# Reshaping a minibinder against an Stc1 domain-containing protein

Our target was an Stc1 domain-containing protein from Agaricomycotina: MAELSTSPTTSSSSIELNDALFCHHGREVCSDCQFDGREDNNLVFGFDPSPRDPLNVPDYSLNKEGKYNCKKHGSDTCNLCYNWKKQISKLNKEAKKSGRKDSGSNFF

Our starting design was a 74-residue minibinder: QDIFEEFDRIFGSPKHERLFYRLLRHLQRNSSIKKLKKELKKFKKFLKKTKNPDRRIFYRIIIRYIKRLIKKRA

Predicted structure:
């Protein structure tokens, strides 16, 4: 029934920037939101979970279509501002070099 | 679809369903055949390395989906 249809919403408020998931503040890890998207984002972009630092999120703006454009280039699929795969690869290497261990998965 | 039903049965939560959808969408729109074959090799490697049974199921589902995408685009 359309007038009675209120789908249960998830308790998390989140946004997507070019297939990566962030809290509504635009952070990949946010204690205020109880949010950590690193394992999920790793998997989306073809990485095993890792104890890497959070992604660096550029300035963005919401367009009329509900998509988040990078401010520098005006693109919701910007391969410079939203190149998460490149950042994750770099951050994974940095975590490994610092001796961080996988602290266990909360995904599974 | 049997892939979505299998995933939902094993990992049924809004978080896991959103992850699965994001991964599938990313593979569909951002990957050439060459990139899909590269991703297939990565997930096969992850499957061989992990002993976590839930991750093994997840990787098997994704590998099957990537193979279907490669066939469709071939």
């Amino acid at each position: 029934m359309a007038e009675l249809s209120t789908s249960p919403t998830t308790s998390s408020s989140s946004i997507e920037l070019n297939d990566a998931l962030f809290c509504h503040h635009g952070r990949e890890v946010c204690s205020d939101c109880q949010f950590d998207g690193r394992e999920d984002n790793n998997l989306v972009f073809g990485f095993d979970p890792s104890p890497r630092d959070p992604l660096n999120v550029p300035d963005y703006s919401l367009n009329k279509e509900g998509k988040y454009n990078c401010k520098k280039h005006g693109s919701d699929t910007c391969n410079l501002c939203y190149n998460w795969k490149k950042q994750i690869s770099k951050l994974n290497k940095e975590a490994k070099k610092s001796g961080r261990k996988d602290s266990g998965s909360n995904f599974f | 679809q049997d892939i979505f039903e299998e995933f939902d049965r094993i990992f049924g939560s809004p978080k896991h369903e959103r992850l699965f959808y994001r991964l599938l969408r990313h593979l569909q729109r951002n990957s050439s055949i060459k990139k899909l074959k590269k991703e297939l090799k990565k997930f096969k490697k992850f499957l061989k390395k992990t002993k976590n049974p839930d991750r093994r199921i997840f990787y098997r589902i994704i590998i099957r989906y990537i193979k279907r995408l490669i066939k469709k685009r071939a």

The site centered on a hydrophobic stretch of the target, Leu43 through Phe47. Around it lay the acidic Glu16, Asp19 and Asp48, and a tail ending in Phe107 and Phe108. The binder faced this surface with helices 2, 3 and 4.

Every structure and outcome here was computed, with no binding measurement behind it. Each round altered the best design so far, which we will call the reference.

## Round 1

For Arg18→Tyr + Phe46→Asp, the predicted outcome was a loss of affinity. On helix 2, Tyr18 reached target Leu21 but gave up a hydrogen bond to Ser14 and traded the Glu16 salt bridge for a hydrogen bond. On helix 3, Phe46 had covered target Gly46, Phe47 and Asp48; aspartate instead put like charges together. Either change could have hurt.

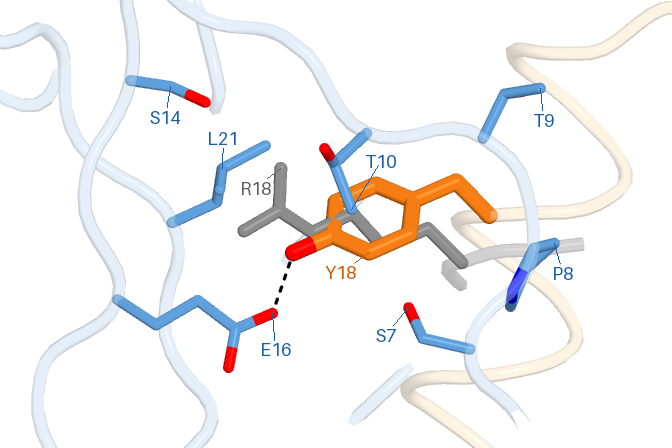
Arg18→Tyr, with the old side chain gray, the new one orange, and target residues including Ser14, Glu16 and Leu21 blue. Each close-up shows one of several predicted models, with close polar atoms joined by dashes; the description keeps to bonds found in a majority of the models.

## Round 2

The binder was altered by Arg22→Trp + Tyr59→Leu, and its modelled grip loosened greatly. Arg22, on helix 2, had hydrogen-bonded to target Asn41 and the Asp19 backbone. Tyr59, on helix 4, had touched target Leu43 and bonded to Asp48. Neither replacement seemed likely to preserve those bonds, though the variant could not be placed reliably.

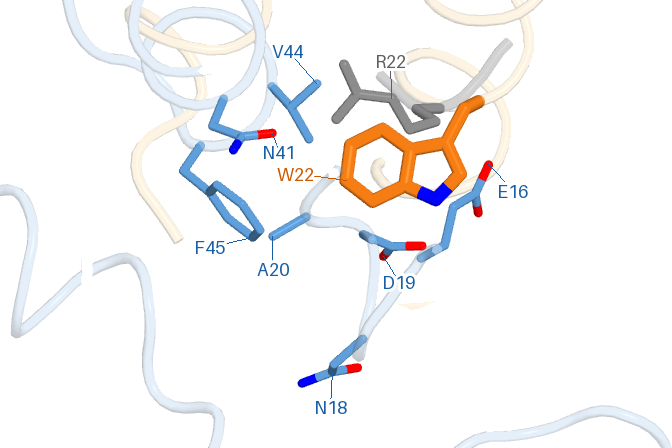
Arg22→Trp laid onto the reference pose, near target Asp19, Asn41 and Val44.

## Round 3

Against the reference, Phe11→Tyr + Arg22→Ser ranked far lower for predicted binding. Phe11, in a binder loop, had rested on target Phe108. Serine was probably too short to reach Arg22's partners, but no trustworthy complex emerged to show it.

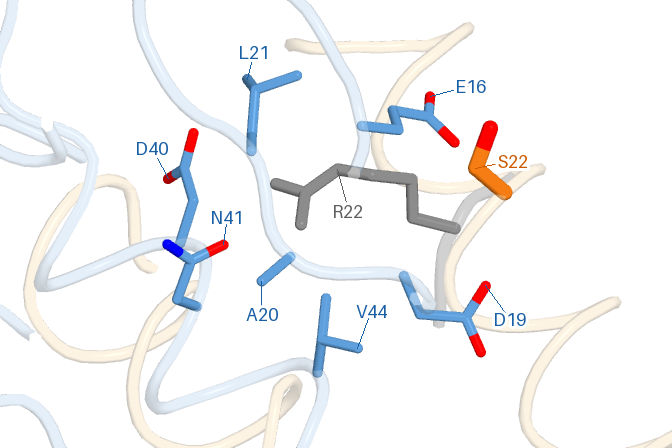
Arg22→Ser laid onto the reference pose, near target Asp19, Leu21 and Asn41.

## Round 4

For Pro14→Leu + Tyr59→His, the prediction was weaker affinity. Pro14, early in helix 2, had no lasting target contact, while the smaller histidine may have fallen short of Tyr59's partners, target Leu43 and Asp48. The variant's placement was uncertain, leaving the cause open.

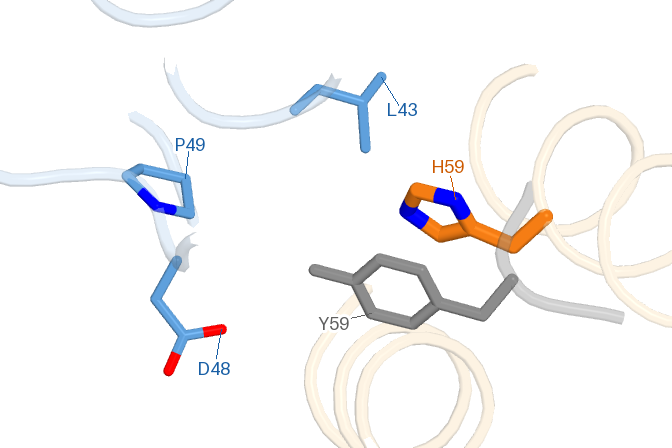
Tyr59→His beside target Leu43, Asp48 and Pro49.

## Round 5

With Lys42→Asn + Phe43→Trp, the computed grip tightened. Both sat on helix 3. Asn42 removed a positive charge near target Lys85 and hydrogen-bonded to the Gly46 backbone. Trp43 kept phenylalanine's contact with target Gly46 and reached Leu43 too. Less repulsion and broader packing could both have helped, and this variant became the reference.

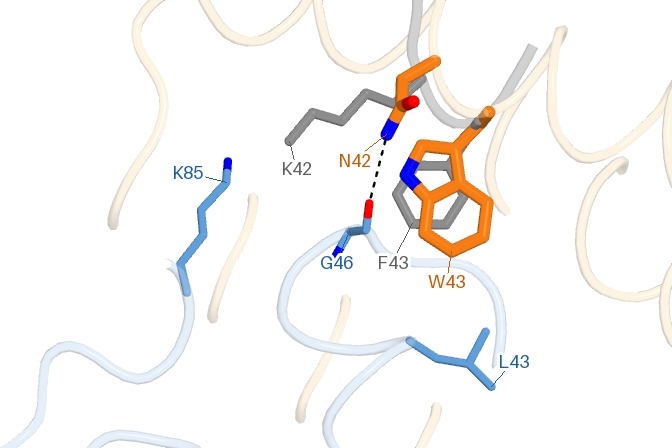
Lys42→Asn + Phe43→Trp beside target Leu43, Gly46 and Lys85.

## Round 6

Benchmarked against this new reference, Leu19→Pro + Arg25→Gln ranked far lower for predicted binding. On helix 2, Leu19 had nestled against target Asp40, Leu43 and Phe107, while Arg25 had formed salt bridges with target Glu16 and Asp19. No dependable pose emerged, but proline plausibly disturbed the helix, and glutamine lacked the charge for those bridges.

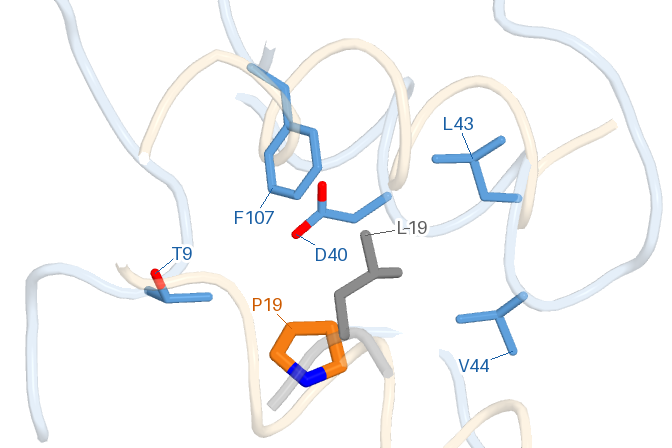
Leu19→Pro laid onto the reference pose, near target Asp40, Leu43 and Phe107.

## Round 7

For His26→Tyr + Glu39→Gln, the predicted outcome was a gain of affinity. On helix 2, Tyr26 lay against target Asp19, Val44 and Phe45, without histidine's hydrogen bond to Asp19. On helix 3, Gln39 lost the salt bridge to target Lys85. Elsewhere, binder Asn42 lost its backbone bond, while binder Phe58 gained target Leu43 and Phe107. Better packing may have outweighed the lost polar contacts. Both changes were carried forward.

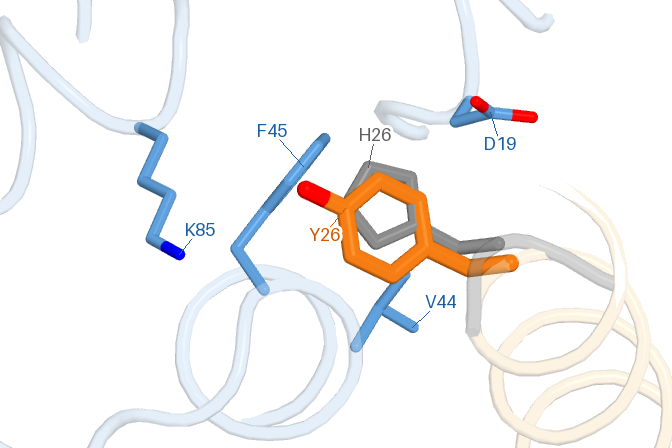
His26→Tyr beside target Asp19, Val44 and Phe45.

## Round 8

The binder took on Arg22→Gln + Arg25→Phe, and its expected grip weakened sharply. Both arginines had engaged target Glu16 and Asp19. Removing their charge from this acidic patch was a likely cause, although the new contacts could not be established.

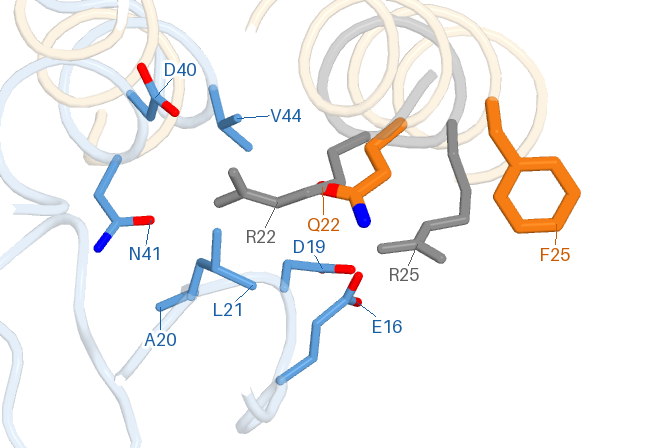
Arg22→Gln + Arg25→Phe laid onto the reference pose, near target Glu16, Asp19 and Asn41.

## Round 9

Compared with the reference, Arg25→Lys + Arg55→Ser ranked lower for predicted binding. Lys25 kept the bridge to target Glu16 but lost Asp19, perhaps because arginine's broader head better spanned both. On helix 4, Ser55 touched target Phe108, giving up arginine's bridges to target Glu39 and Asp102. The binder also shifted on the target, making blame harder to assign.

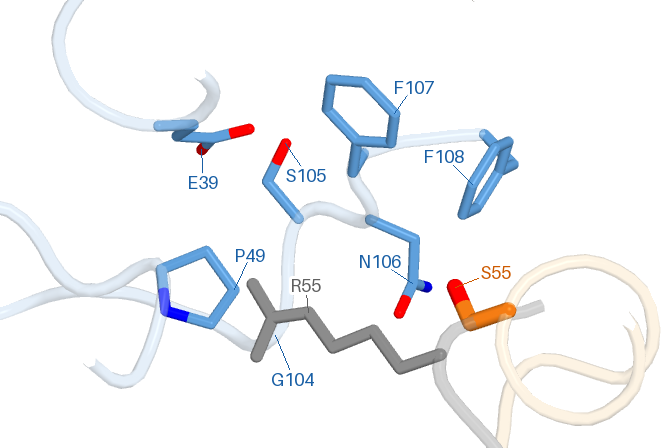
Arg55→Ser beside target Glu39, Pro49 and Phe108.

## Round 10

For Phe11→Thr + Arg22→Val, the prediction was a large loss of affinity. Threonine removed a ring that had touched target Phe107, and valine's side chain could not hydrogen-bond to target Asp19 or Asn41. As with the earlier Arg22 replacements, no convincing bound arrangement appeared.

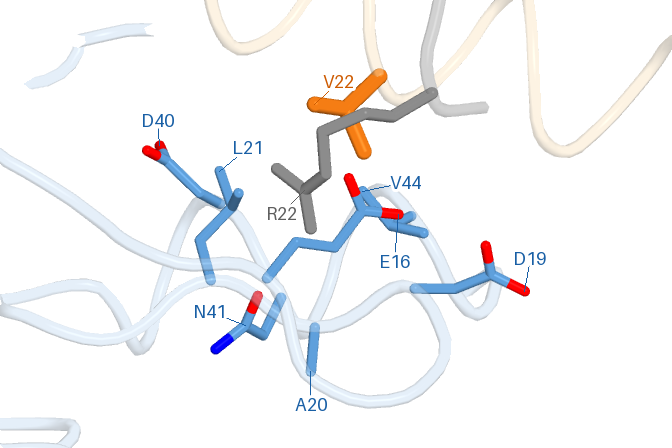
Arg22→Val beside target Asp19, Asn41 and Val44.

## Round 11

After Leu19→Met + Leu23→Arg, the modelled grip was much looser. Both helix 2 positions lost contact with target Leu43. Arg23 gained a hydrogen bond to the target's Val44 backbone, but that may have been poor compensation for bringing a charge onto a hydrophobic patch.

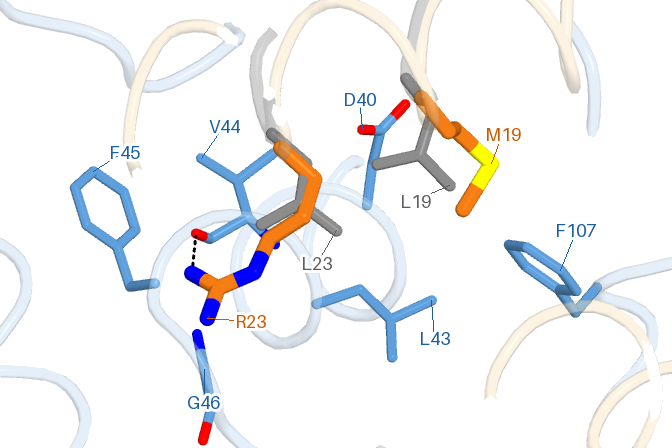
Leu19→Met + Leu23→Arg beside target Leu43, Val44 and Phe107.

## Round 12

Set against the reference, Leu19→Ala + Arg29→Ile ranked far lower for computed binding. The small Ala19 retained target Phe107 but no longer reached Asp40 or Leu43. Further along helix 2, Ile29 lost the salt bridge to target Asp19. New contacts, including a bond from binder Asn30 to that aspartate, apparently could not compensate.

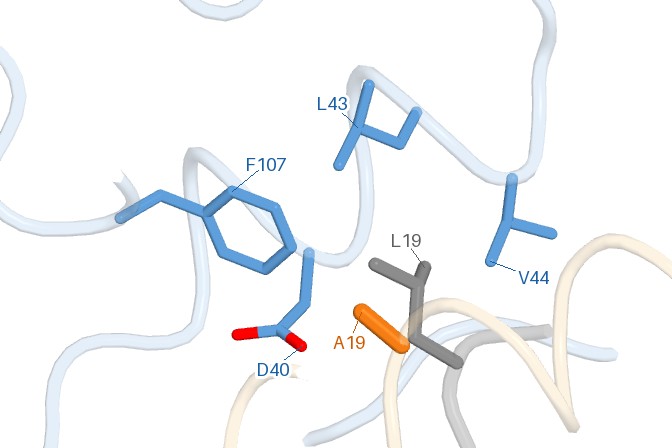
Leu19→Ala beside target Asp40, Leu43 and Phe107.

## Round 13

For Arg18→Tyr + Arg55→Asn, predicted affinity fell. Tyr18 touched target Thr9 and Leu21 and hydrogen-bonded to Glu16, but the salt bridge and the Ser14 bond were gone. Asn55 let go of target Glu39, Pro49 and Asp102. Losing positive charge opposite acidic residues was again a plausible explanation.

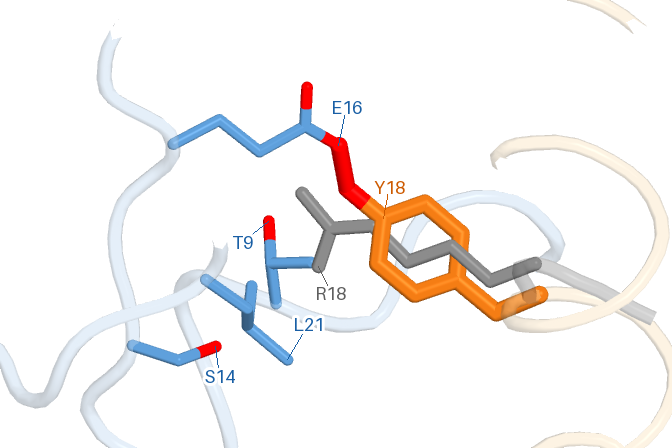
Arg18→Tyr beside target Thr9, Ser14, Glu16 and Leu21.

## Round 14

The binder was altered by Lys49→Gly + Arg55→Leu, and its predicted grip slackened greatly. Gly49 lost a salt bridge to target Asp48 and may have destabilized helix 3. Leu55 exchanged its predecessor's salt bridges for contact with target Phe108. Binder Tyr59 also lost target Leu43 and Asp48, so the disruption spread beyond the changed positions.

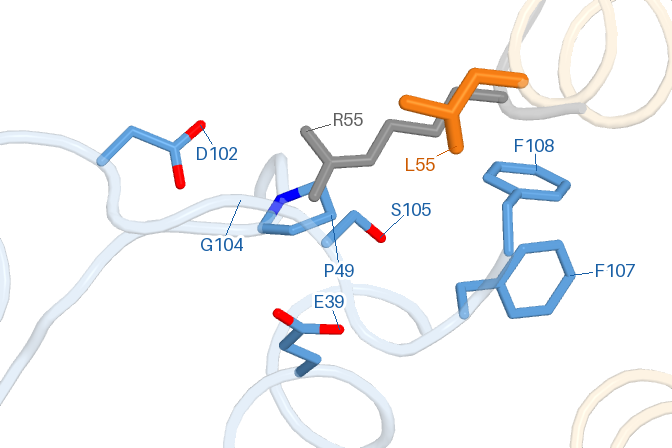
Arg55→Leu beside target Glu39, Asp102 and Phe108.

## Round 15

Benchmarked against the reference, Leu23→Ile + Asp54→Lys ranked higher for predicted binding. Ile23 kept leucine's partners, target Leu43 and Val44. On helix 4, Asp54 had only grazed the target's tail, whereas Lys54 lay against Phe108, where a longer, positive side chain might suit the ring and terminal carboxylate. Binder Lys15 gained target Ser7, but other tail contacts vanished, so the explanation was incomplete. This variant became the reference.

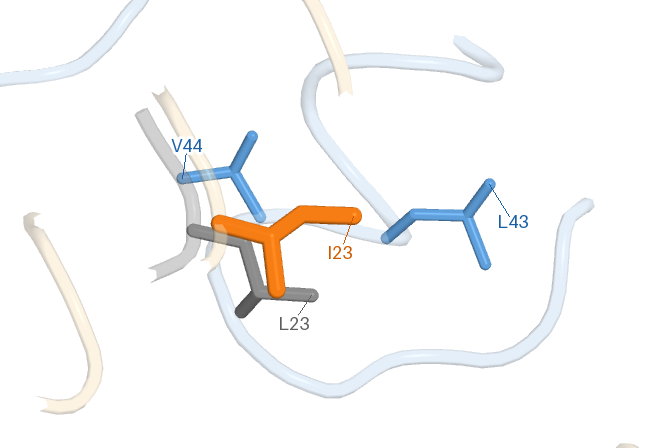
Leu23→Ile beside target Leu43 and Val44.

## Round 16

For Gln1→Asn + Glu17→Gln, the predicted outcome was essentially unchanged affinity. Neither position, at the binder's N-terminus or on helix 2, held on to the target before or after. Binder His16 regained a hydrogen bond to the target's Phe107 backbone without evident benefit, and the reference stood.

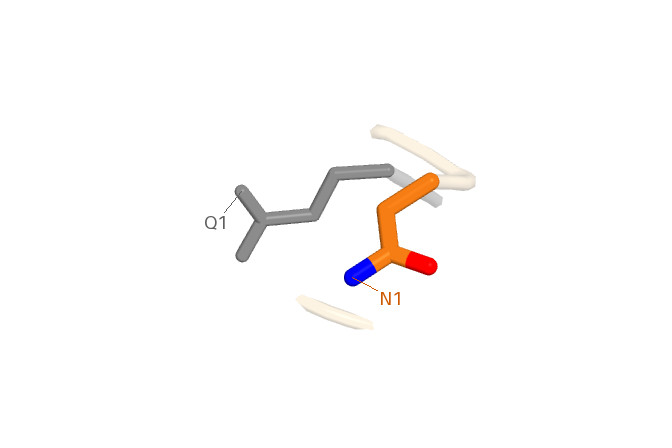
Gln1→Asn, with no target residue close enough to draw.

## Round 17

With Gln1→Asn + Lys71→Arg, the modelled grip stayed about as it was. Like position 1, position 71 on helix 4 had no persistent target contact in either form, which probably explained why these conservative changes mattered little. Neither was kept.

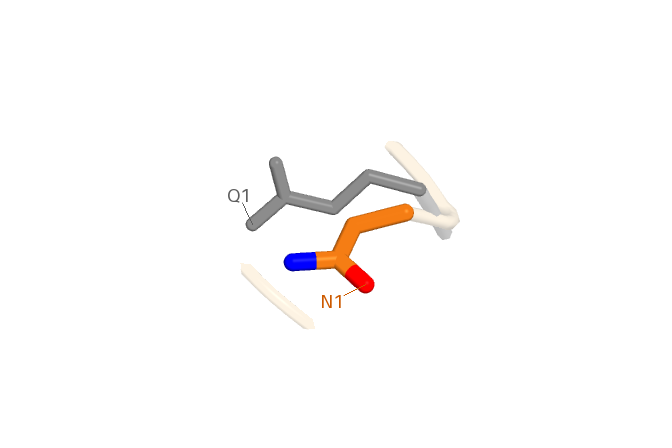
Gln1→Asn, without any target residue in drawing range.

## What this target wants from a binder

The best design came from round 15 and ranked far above the start for predicted binding. It carried Leu23→Ile + His26→Tyr + Glu39→Gln + Lys42→Asn + Phe43→Trp + Asp54→Lys.

Its sequence was: QDIFEEFDRIFGSPKHERLFYRILRYLQRNSSIKKLKKQLKNWKKFLKKTKNPKRRIFYRIIIRYIKRLIKKRA

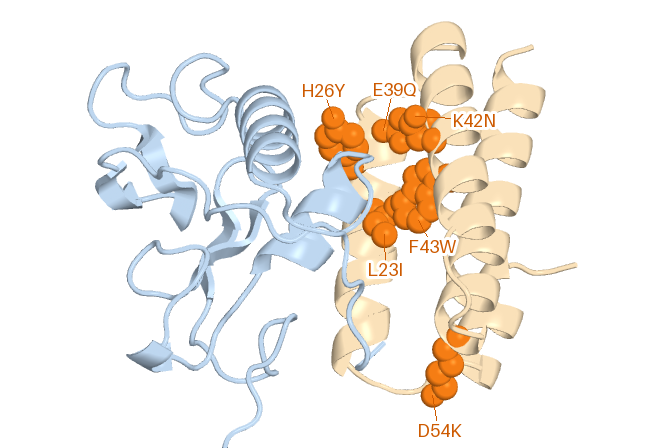
The final complex, with the target pale blue, the binder pale orange, and side chains that differ from the start as orange spheres.

So what should we take away? Changes always came in pairs, so preferences at single positions remained inferences.

First, the predictions favored arginines along helix 2. In the final model, Arg22 bonded to target Asn41 and the Asp19 backbone, Arg25 bridged target Glu16 and Asp19, Arg29 also paired with target Asp19, and Arg18 bonded to target Ser14.

Second, they favored close hydrophobic packing: binder Leu19 against target Asp40 and the aromatic tail, and binder Ile23, Tyr26, Trp43, Phe46 and Tyr59 across the target's Leu43 to Phe47 stretch. Third, they favored long, positive side chains at binder positions 49, 54 and 55, facing target Glu39, Asp48, Asp102 and Phe108.

They disfavored variants that removed the interface arginines, replaced binder Leu19 or Tyr59, put a charge at binder position 23, or set an acid beside target Asp48. Overall, the predictions favored a well-fitted hydrophobic center flanked by positive charges that met the target's acids.